# Side-chain replacements in a nanobody against a Streptomyces peptidoglycan-binding protein

The target is a peptidoglycan-binding protein from Streptomyces, or possibly one domain of it.

Target sequence: MLREGAGGPEVVELQERLRQLAVYPGPEDGRYDTDVRDAVARYQRTYGVAGDPVGVYGAPTRASLESRTQAP

Starting nanobody, numbered sequentially along the chain: QVQLQESGGGLVQAGGSLRLSCAASERSSIIISAGWYRQAPGKEREFVATILFEGNTDYADSVKGRFTISRDNAKNTVYLQMNSLKPEDTAVYYCAAGIWTSSGMGLYWGQGTQVTVSS

In silico complex, binder last:
């Protein structure tokens, strides 16, 4: 589970996947900031993902995002 | 090489309308999803609208009800219809798209198009 304040390689992968869908325009810098949180929330709203807090990248959101994007 | 080309910006009076276009240069490439972002002078870039492959859309609260994002997959083009424009909408508008190419999926940006709304 990743949320605002998280960092590291898992955040880089999240950013890369969100960029593939153009819902995250920022860098792949491995920092889960407000832009990443907003992009995750936008993804969740757009695809109707349930089971995670808004803007939090938990197992339901990860499963959904990984099904729609290419692994980096 | 795929490139995104924006067009349709310009000067318009408050209450007016503009339609922005964003076209991918290669017909064989596929826009998977796309979005519009904008940046006013001295401000942070902000999200405007997004459209996904299945046609699902989302909008920033500040433009909801006034802007409509759409796509024409046959033309590999994404549109932003902007109605009831306000001076606060003045910004450079950028198209961003996730595009499937022979090398895989990647993020592409247009160079931006200026929208100026006079009061």

All structures and binding outcomes here come from computation, and none has been measured.

## Mutant 1: T50V

It would seem from the prediction that T50V, in CDR2, leaves affinity for the target higher. Valine rests against the target's Arg42 as threonine does, while elsewhere the binder's Tyr37 loses its hydrogen bond to the backbone of target Val23. These contacts do not explain the gain, although a methyl in place of a hydroxyl may better suit the aliphatic stem of the arginine. This mutant becomes the baseline.

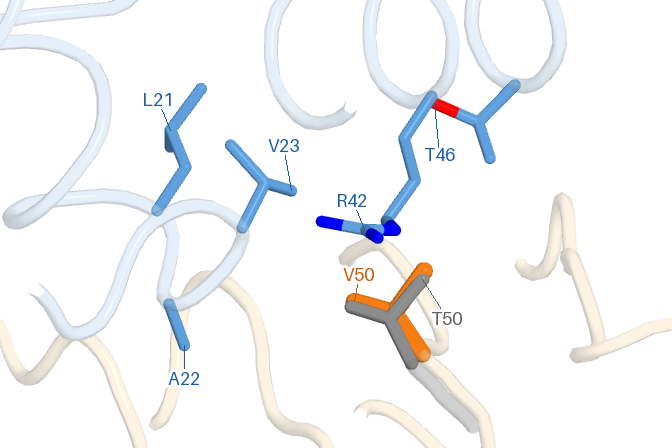
T50V near target Leu21, Ala22, Val23, Arg42 and Thr46, with the old side chain gray, the new one orange and the target's residues blue. The close-ups each come from a single predicted structure, whose polar contacts are dashed; the discussion ignores those that don't recur across predictions.

## Mutant 2: S33V

The S33V replacement, in CDR1, greatly reduces predicted affinity for the target. The binder's Ser33 lies against target Leu21 and hydrogen-bonds to its backbone; with valine, the model finds no reliable binding arrangement. Valine both removes the hydroxyl and adds a branch near the main chain, and that extra width may be more than the site can hold. Ser33 stays.

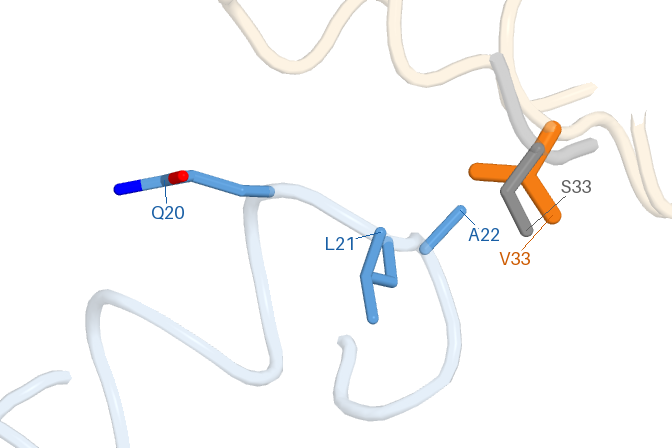
S33V beside target Gln20, Leu21 and Ala22.

## Mutant 3: S33A and M105I

Taken together, S33A and M105I are a predicted gain for binding. Ala33 gives up the serine's hydrogen bond but still touches target Leu21, so that bond appears dispensable. In CDR3, Ile105 keeps the methionine's contact with target Gln20 and its main-chain hydrogen bond to target Gln70, and now also packs against Gln70. The binder's Trp100 leaves that glutamine, while its Val50 reaches target Val23.

The compact isoleucine may fit the two glutamines better than a flexible methionine, but neither replacement can be credited separately. Both enter the baseline.

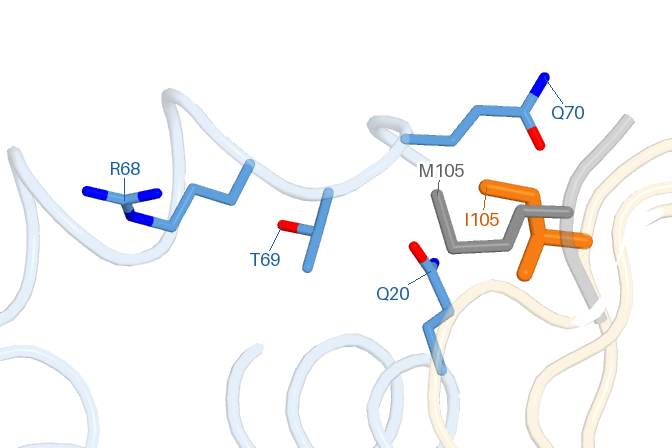
M105I with target Gln20, Arg68, Thr69 and Gln70.

## Mutant 4: A33L

Owing to A33L, the modelled complex weakens sharply. Alanine sits against target Leu21, whereas the leucine mutant cannot be placed on the target with confidence. Since valine fares similarly, the likely limit at this position is space, and added hydrophobic surface is of no use if it cannot fit. The baseline keeps Ala33.

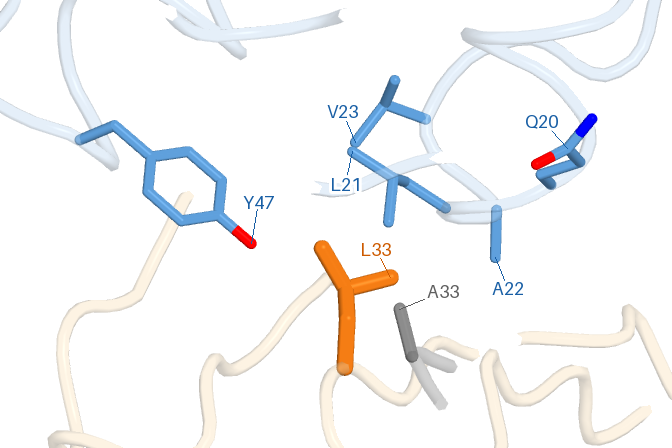
A33L among target Gln20, Leu21, Ala22, Val23 and Tyr47.

## Mutant 5: I105Y

For the I105Y mutant, computed affinity is far lower than for the baseline. Tyrosine still meets target Gln20, but loses both the packing and the main-chain hydrogen bond that tie isoleucine to target Gln70. The long, rigid ring may push this part of CDR3 out of position. Ile105 is retained.

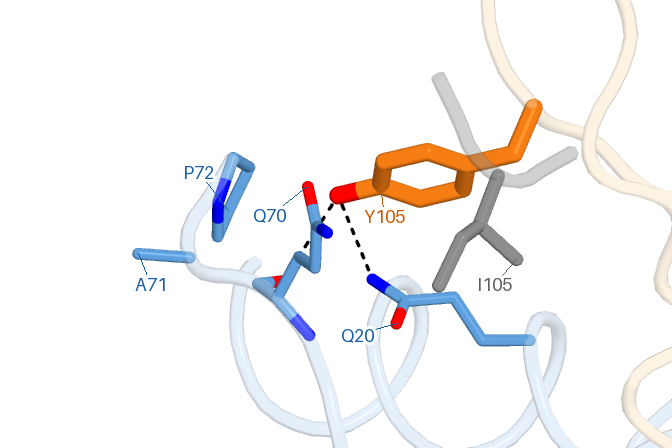
I105Y near target Gln20, Gln70, Ala71 and Pro72.

## Mutant 6: D58N and G98Q

According to the prediction, the mutant carrying D58N and G98Q binds far worse than the baseline. In the baseline, Asp58 of CDR2 lies against target Arg42 and forms a salt bridge with target Arg45, while Gly98 of CDR3 just grazes target Arg19, Gln20 and Ala22. The mutant has no dependable pose. The lost charge, the added bulk or both could be responsible, and neither replacement is kept.

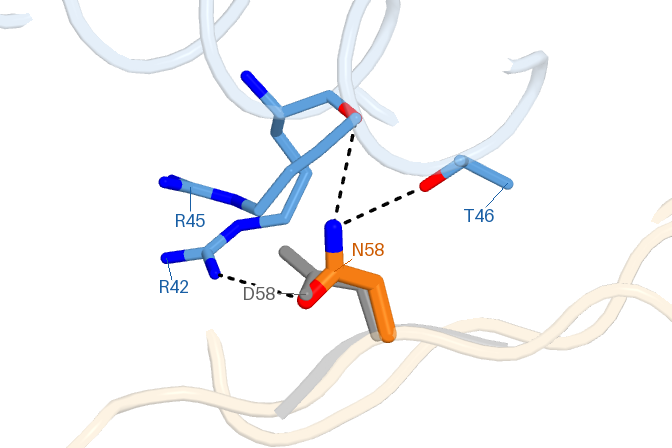
D58N facing target Arg42, Arg45 and Thr46.

## Mutant 7: G98N

It would seem that G98N leaves predicted affinity much lower. Glycine makes only glancing contact with target Arg19, Gln20 and Ala22, yet with asparagine no convincing complex emerges. A residue with so little contact can still matter: glycine may leave room for the target to approach, or permit a backbone shape that CDR3 needs. The baseline is unchanged.

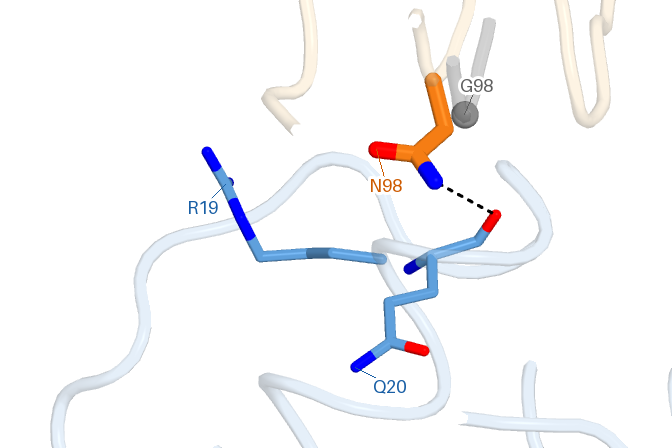
G98N beside target Arg19 and Gln20.

## Mutant 8: E54V

The E54V replacement, in CDR2, reduces computed affinity for the target. In the baseline, the binder's Glu54 hydrogen-bonds to target Tyr47, whereas valine makes no lasting contact. The cost may come from losing that bond, or from leaving a hydrophobic side chain without a partner at an exposed position. Glu54 stays.

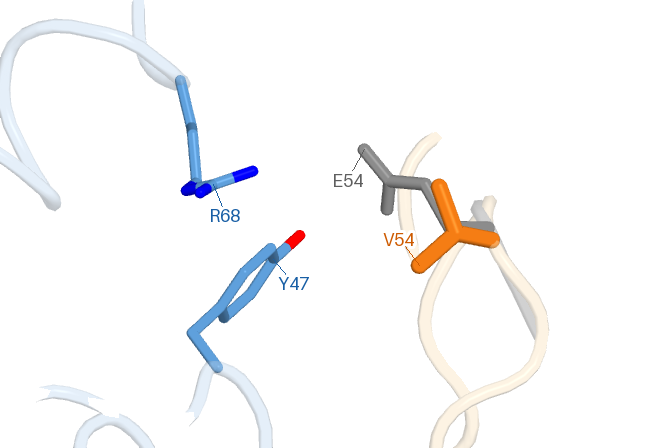
E54V with target Tyr47 and Arg68.

## Mutant 9: D58V

As modelled, D58V is a heavy loss for binding. Valine keeps the aspartate's contact with target Arg42 and adds one with target Thr46, but cannot form the salt bridge to target Arg45. The binder's Val50 also loses its hold on Arg42. Next to two arginines, nonpolar contact appears to be a poor substitute for negative charge, and Asp58 remains in the baseline.

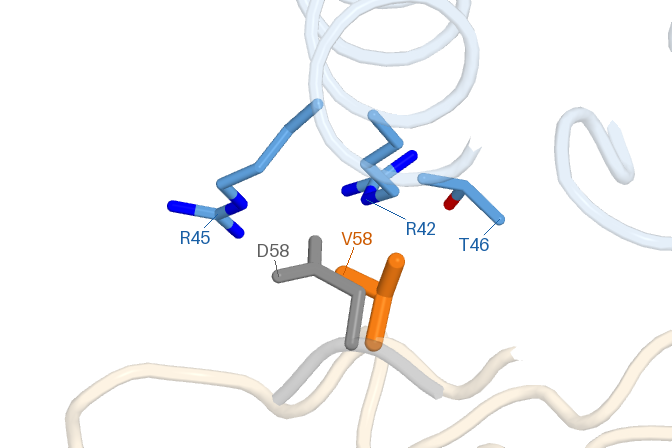
D58V facing target Arg42, Arg45 and Thr46.

## Mutant 10: D58R and L107I

With D58R and L107I together, the predicted complex weakens, and the nanobody adopts a different pose. In the baseline, Asp58 engages target Arg42 and Arg45, and Leu107 of CDR3 rests on target Arg19 and Ala22. In the mutant, Arg58 only brushes target Gly5, Ala6 and Gly7, while Ile107 lies against target Val12, Glu13 and Pro72.

Repulsion between the new arginine and those of the target could drive the move, although the two replacements are not tested apart. Neither is carried forward.

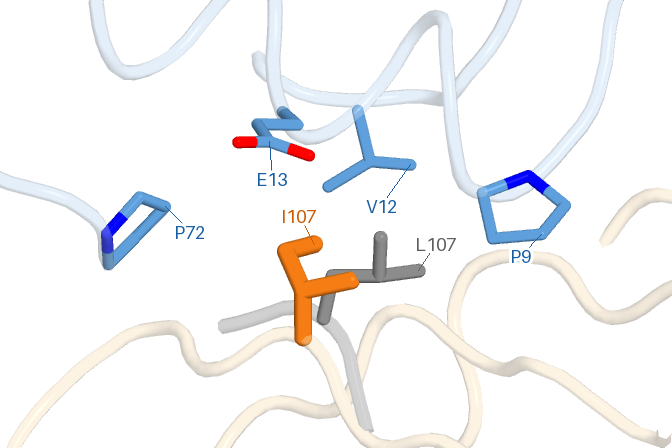
L107I, with the old binder laid onto the new pose, near target Pro9, Val12, Glu13 and Pro72.

## Mutant 11: L52P

For the L52P mutant, predicted affinity is far higher than for the baseline. Proline in CDR2 meets target Thr46 and Tyr47 just as leucine does, and the differences lie around it. The binder's Asn56 trades its hydrogen bond to the backbone of target Thr46 for one to the backbone of target Arg45, and adds a bond between its own main chain and that of Thr46. The binder's Asp58 gains packing against Arg45.

Meanwhile, binder Val50 leaves target Val23, and binder Glu54 loses its bond to target Tyr47, which is evidently not essential. A shorter side chain may let CDR2 settle closer to the target helix. This mutant becomes the baseline.

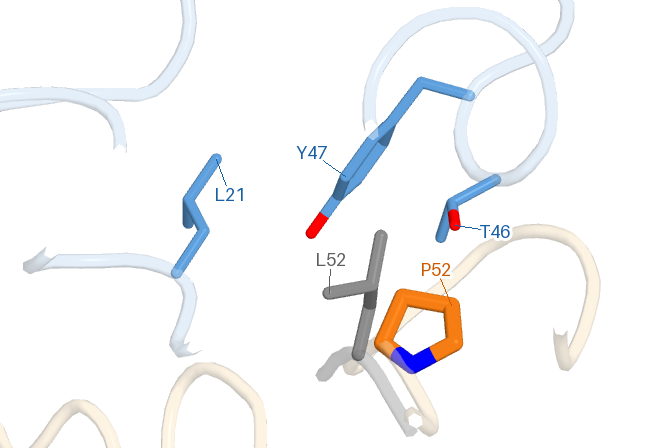
L52P against target Leu21, Thr46 and Tyr47.

## Mutant 12: A34G

According to the prediction, the A34G mutant binds about as well as the baseline. At this CDR1 position, alanine and glycine alike scarcely reach target Ala22, so the methyl group probably contributes little to the interface. The baseline keeps Ala34.

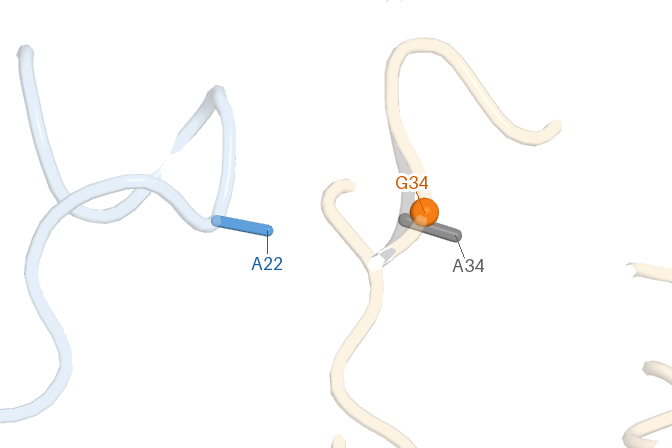
A34G beside target Ala22.

## Mutant 13: P52N

It would seem that P52N leaves modelled affinity higher. Asparagine preserves the proline's contacts with target Thr46 and Tyr47, while the binder's Asn56 loses its hydrogen bonds to the backbone of target Arg45 and Thr46. The contacts do not account for the improvement, but they suggest that neither those bonds nor the proline ring is required. A compact polar residue may simply suit two hydroxyl-bearing neighbours. Asn52 joins the baseline.

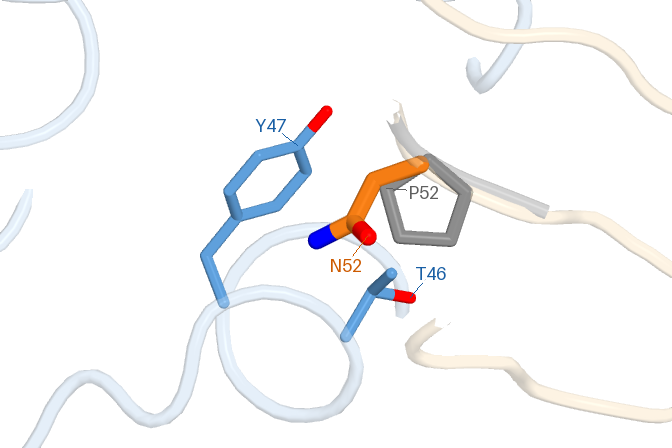
P52N against target Thr46 and Tyr47.

## Mutant 14: G98M

The G98M replacement severely reduces predicted affinity. Where glycine skims target Gln20 and Ala22, methionine packs against Gln20, and the binder's Ile105 loses both that contact and its main-chain hydrogen bond to target Gln70. In CDR2, Asn52 leaves target Thr46, although Asn56 gains a bond to that residue's backbone. Methionine seems to make its contact by displacing more useful ones, and it is not kept.

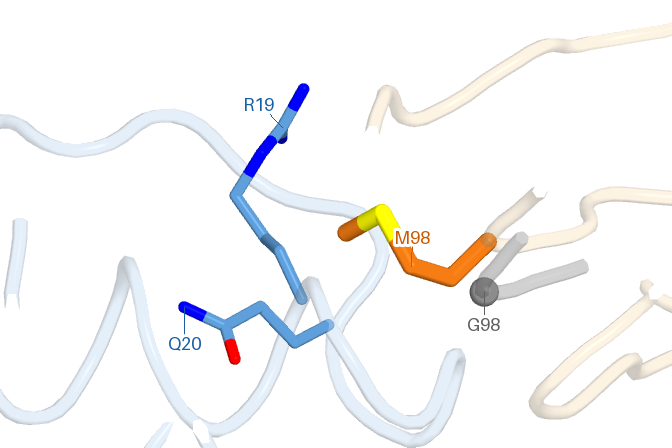
G98M beside target Arg19 and Gln20.

## Mutant 15: G98R

On the model's evidence, G98R is a major loss for binding. The light contact of glycine with target Gln20 and Ala22 gives way to a complex too uncertain to interpret. Positive charge near target Arg19 might contribute, but neutral side chains also do badly here, making crowding or backbone strain the simpler inference. Gly98 stays.

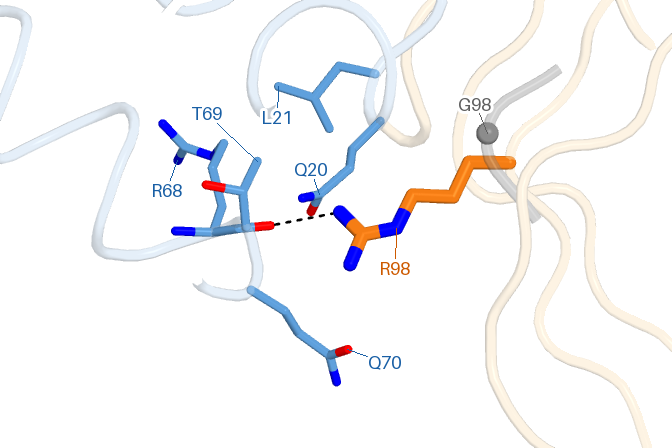
G98R with target Gln20, Leu21, Arg68, Thr69 and Gln70.

## Mutant 16: I105Y

Owing to I105Y, now made in the baseline carrying Asn52, the computed complex weakens. Tyrosine touches target Gln20 and Gln70 as isoleucine does, and adds a hydrogen bond to the Gln20 backbone, but its own main chain no longer bonds to Gln70. Elsewhere, binder Trp100 regains Gln70 and binder Leu107 loses target Ala22.

Both tyrosine mutants lack the main-chain bond, which suggests that the ring disturbs the way CDR3 sits. The baseline keeps Ile105.

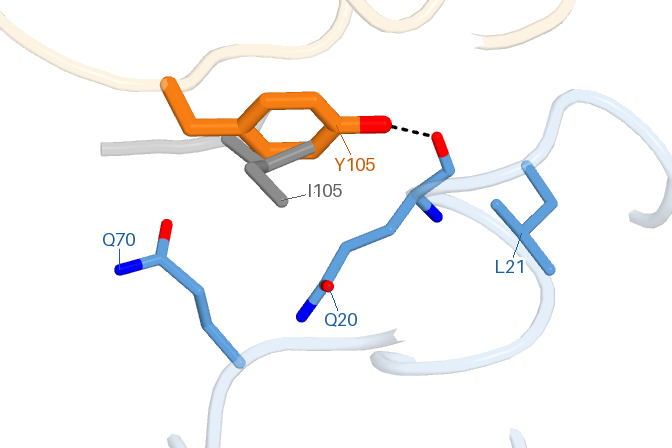
I105Y near target Gln20, Leu21 and Gln70.

## Mutant 17: G98Q

For G98Q alone, expected affinity is far below that of the baseline. Glutamine presses on target Gln20, which glycine hardly reaches, and binder Ile105 loses its packing with target Gln20 and Gln70. Binder Asp58 stops packing against target Arg45, and the framework's Glu44 comes near the like-charged target Asp35. A new hydrogen bond from binder Asn56 to the backbone of target Thr46 does not compensate.

As with methionine, the added side chain appears to unseat neighbouring contacts. Gly98 is retained.

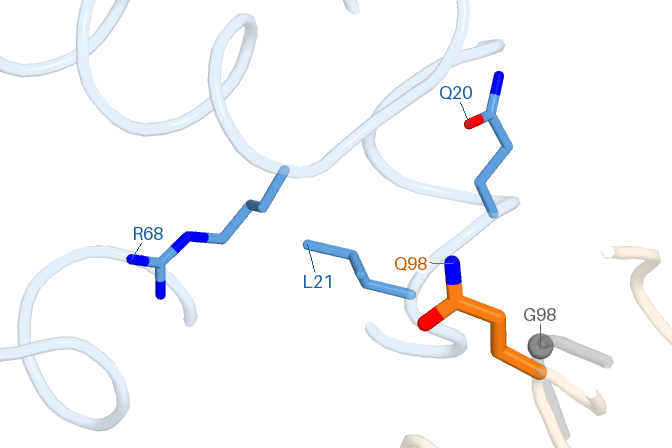
G98Q with target Gln20, Leu21 and Arg68.

## Mutant 18: L107R

According to the prediction, the L107R mutant binds worse than the baseline. Leucine covers target Arg19 and Ala22. Arginine keeps the first contact, exchanges the second for target Gln20 and forms a salt bridge with target Glu28, but also brings its charge close to that of Arg19. Repulsion and the lost nonpolar contact probably outweigh the new ion pair. Leu107 stays.

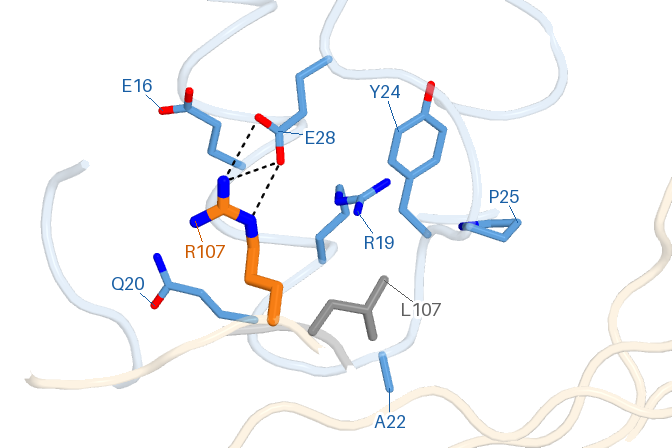
L107R among target residues including Arg19, Gln20, Ala22 and Glu28.

## Mutant 19: N52H and G104S

It would seem that N52H and G104S together leave predicted affinity far lower. His52 keeps the asparagine's contacts with target Thr46 and Tyr47, reaches target Leu21, and hydrogen-bonds to Tyr47 and the Leu21 backbone. In CDR3, Ser104 is as marginal to target Gln70 as glycine is. Binder Trp100 gains packing with Gln70, the main chain of binder Ser103 bonds to it, and binder Asn56 bonds to the backbone of target Thr46.

These added contacts do not explain the loss. Histidine may be too bulky, or CDR3 may need the flexibility of glycine. Neither replacement is kept.

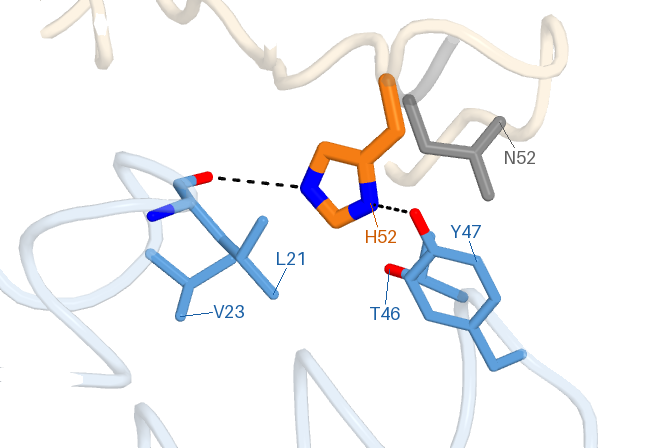
N52H near target Leu21, Val23, Thr46 and Tyr47.

## The design with S33A, T50V, L52N and M105I

The best design overall is mutant 13. It is predicted to bind far better than the starting nanobody, and its interface is modelled with confidence.

Final sequence: QVQLQESGGGLVQAGGSLRLSCAASERSSIIIAAGWYRQAPGKEREFVAVINFEGNTDYADSVKGRFTISRDNAKNTVYLQMNSLKPEDTAVYYCAAGIWTSSGIGLYWGQGTQVTVSS

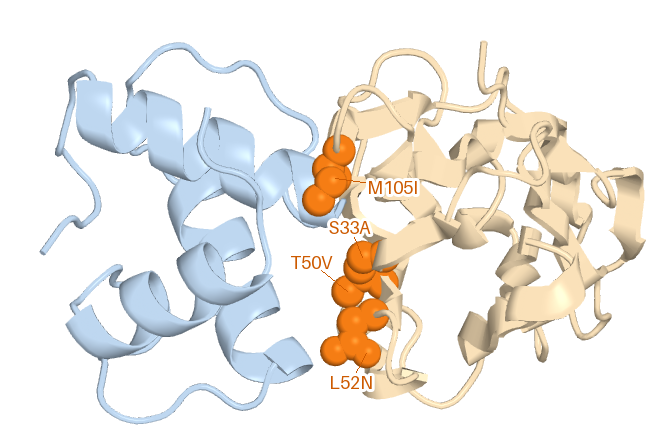
The whole final complex, with the target pale blue, the binder pale orange and the side chains that differ from the start as orange spheres.

## What the target asks of a binder

Along the target helix bearing Arg42, Arg45, Thr46 and Tyr47, the predictions favor compact side chains and a well-placed negative charge. The binder's Phe47 and Val50 offer nonpolar surface to Arg42, and its Asp58 pairs with Arg45. Binder Asn56 touches Thr46, and position 52 covers Thr46 and Tyr47, with asparagine preferred to proline and proline to leucine. Glutamate does better than valine at binder position 54.

Across the target stretch from Arg19 to Pro25, the predictions favor close packing. Binder Ile32 and a small residue at 33 meet target Leu21. The framework's Tyr37 hydrogen-bonds to the backbone of target Ala22 and Val23 and, with binder Trp109, rests on target Pro25. In CDR3, aliphatic side chains serve well: Leu107 against target Arg19 and Ala22, and Ile105 against target Gln20 and Gln70, with its main-chain bond to Gln70 intact.

The predictions argue against valine or leucine at binder position 33, removing the charge at 58, tyrosine at 105, arginine at 107, and every side chain tried in place of Gly98. They favor preserving this fit over adding contacts that disturb it.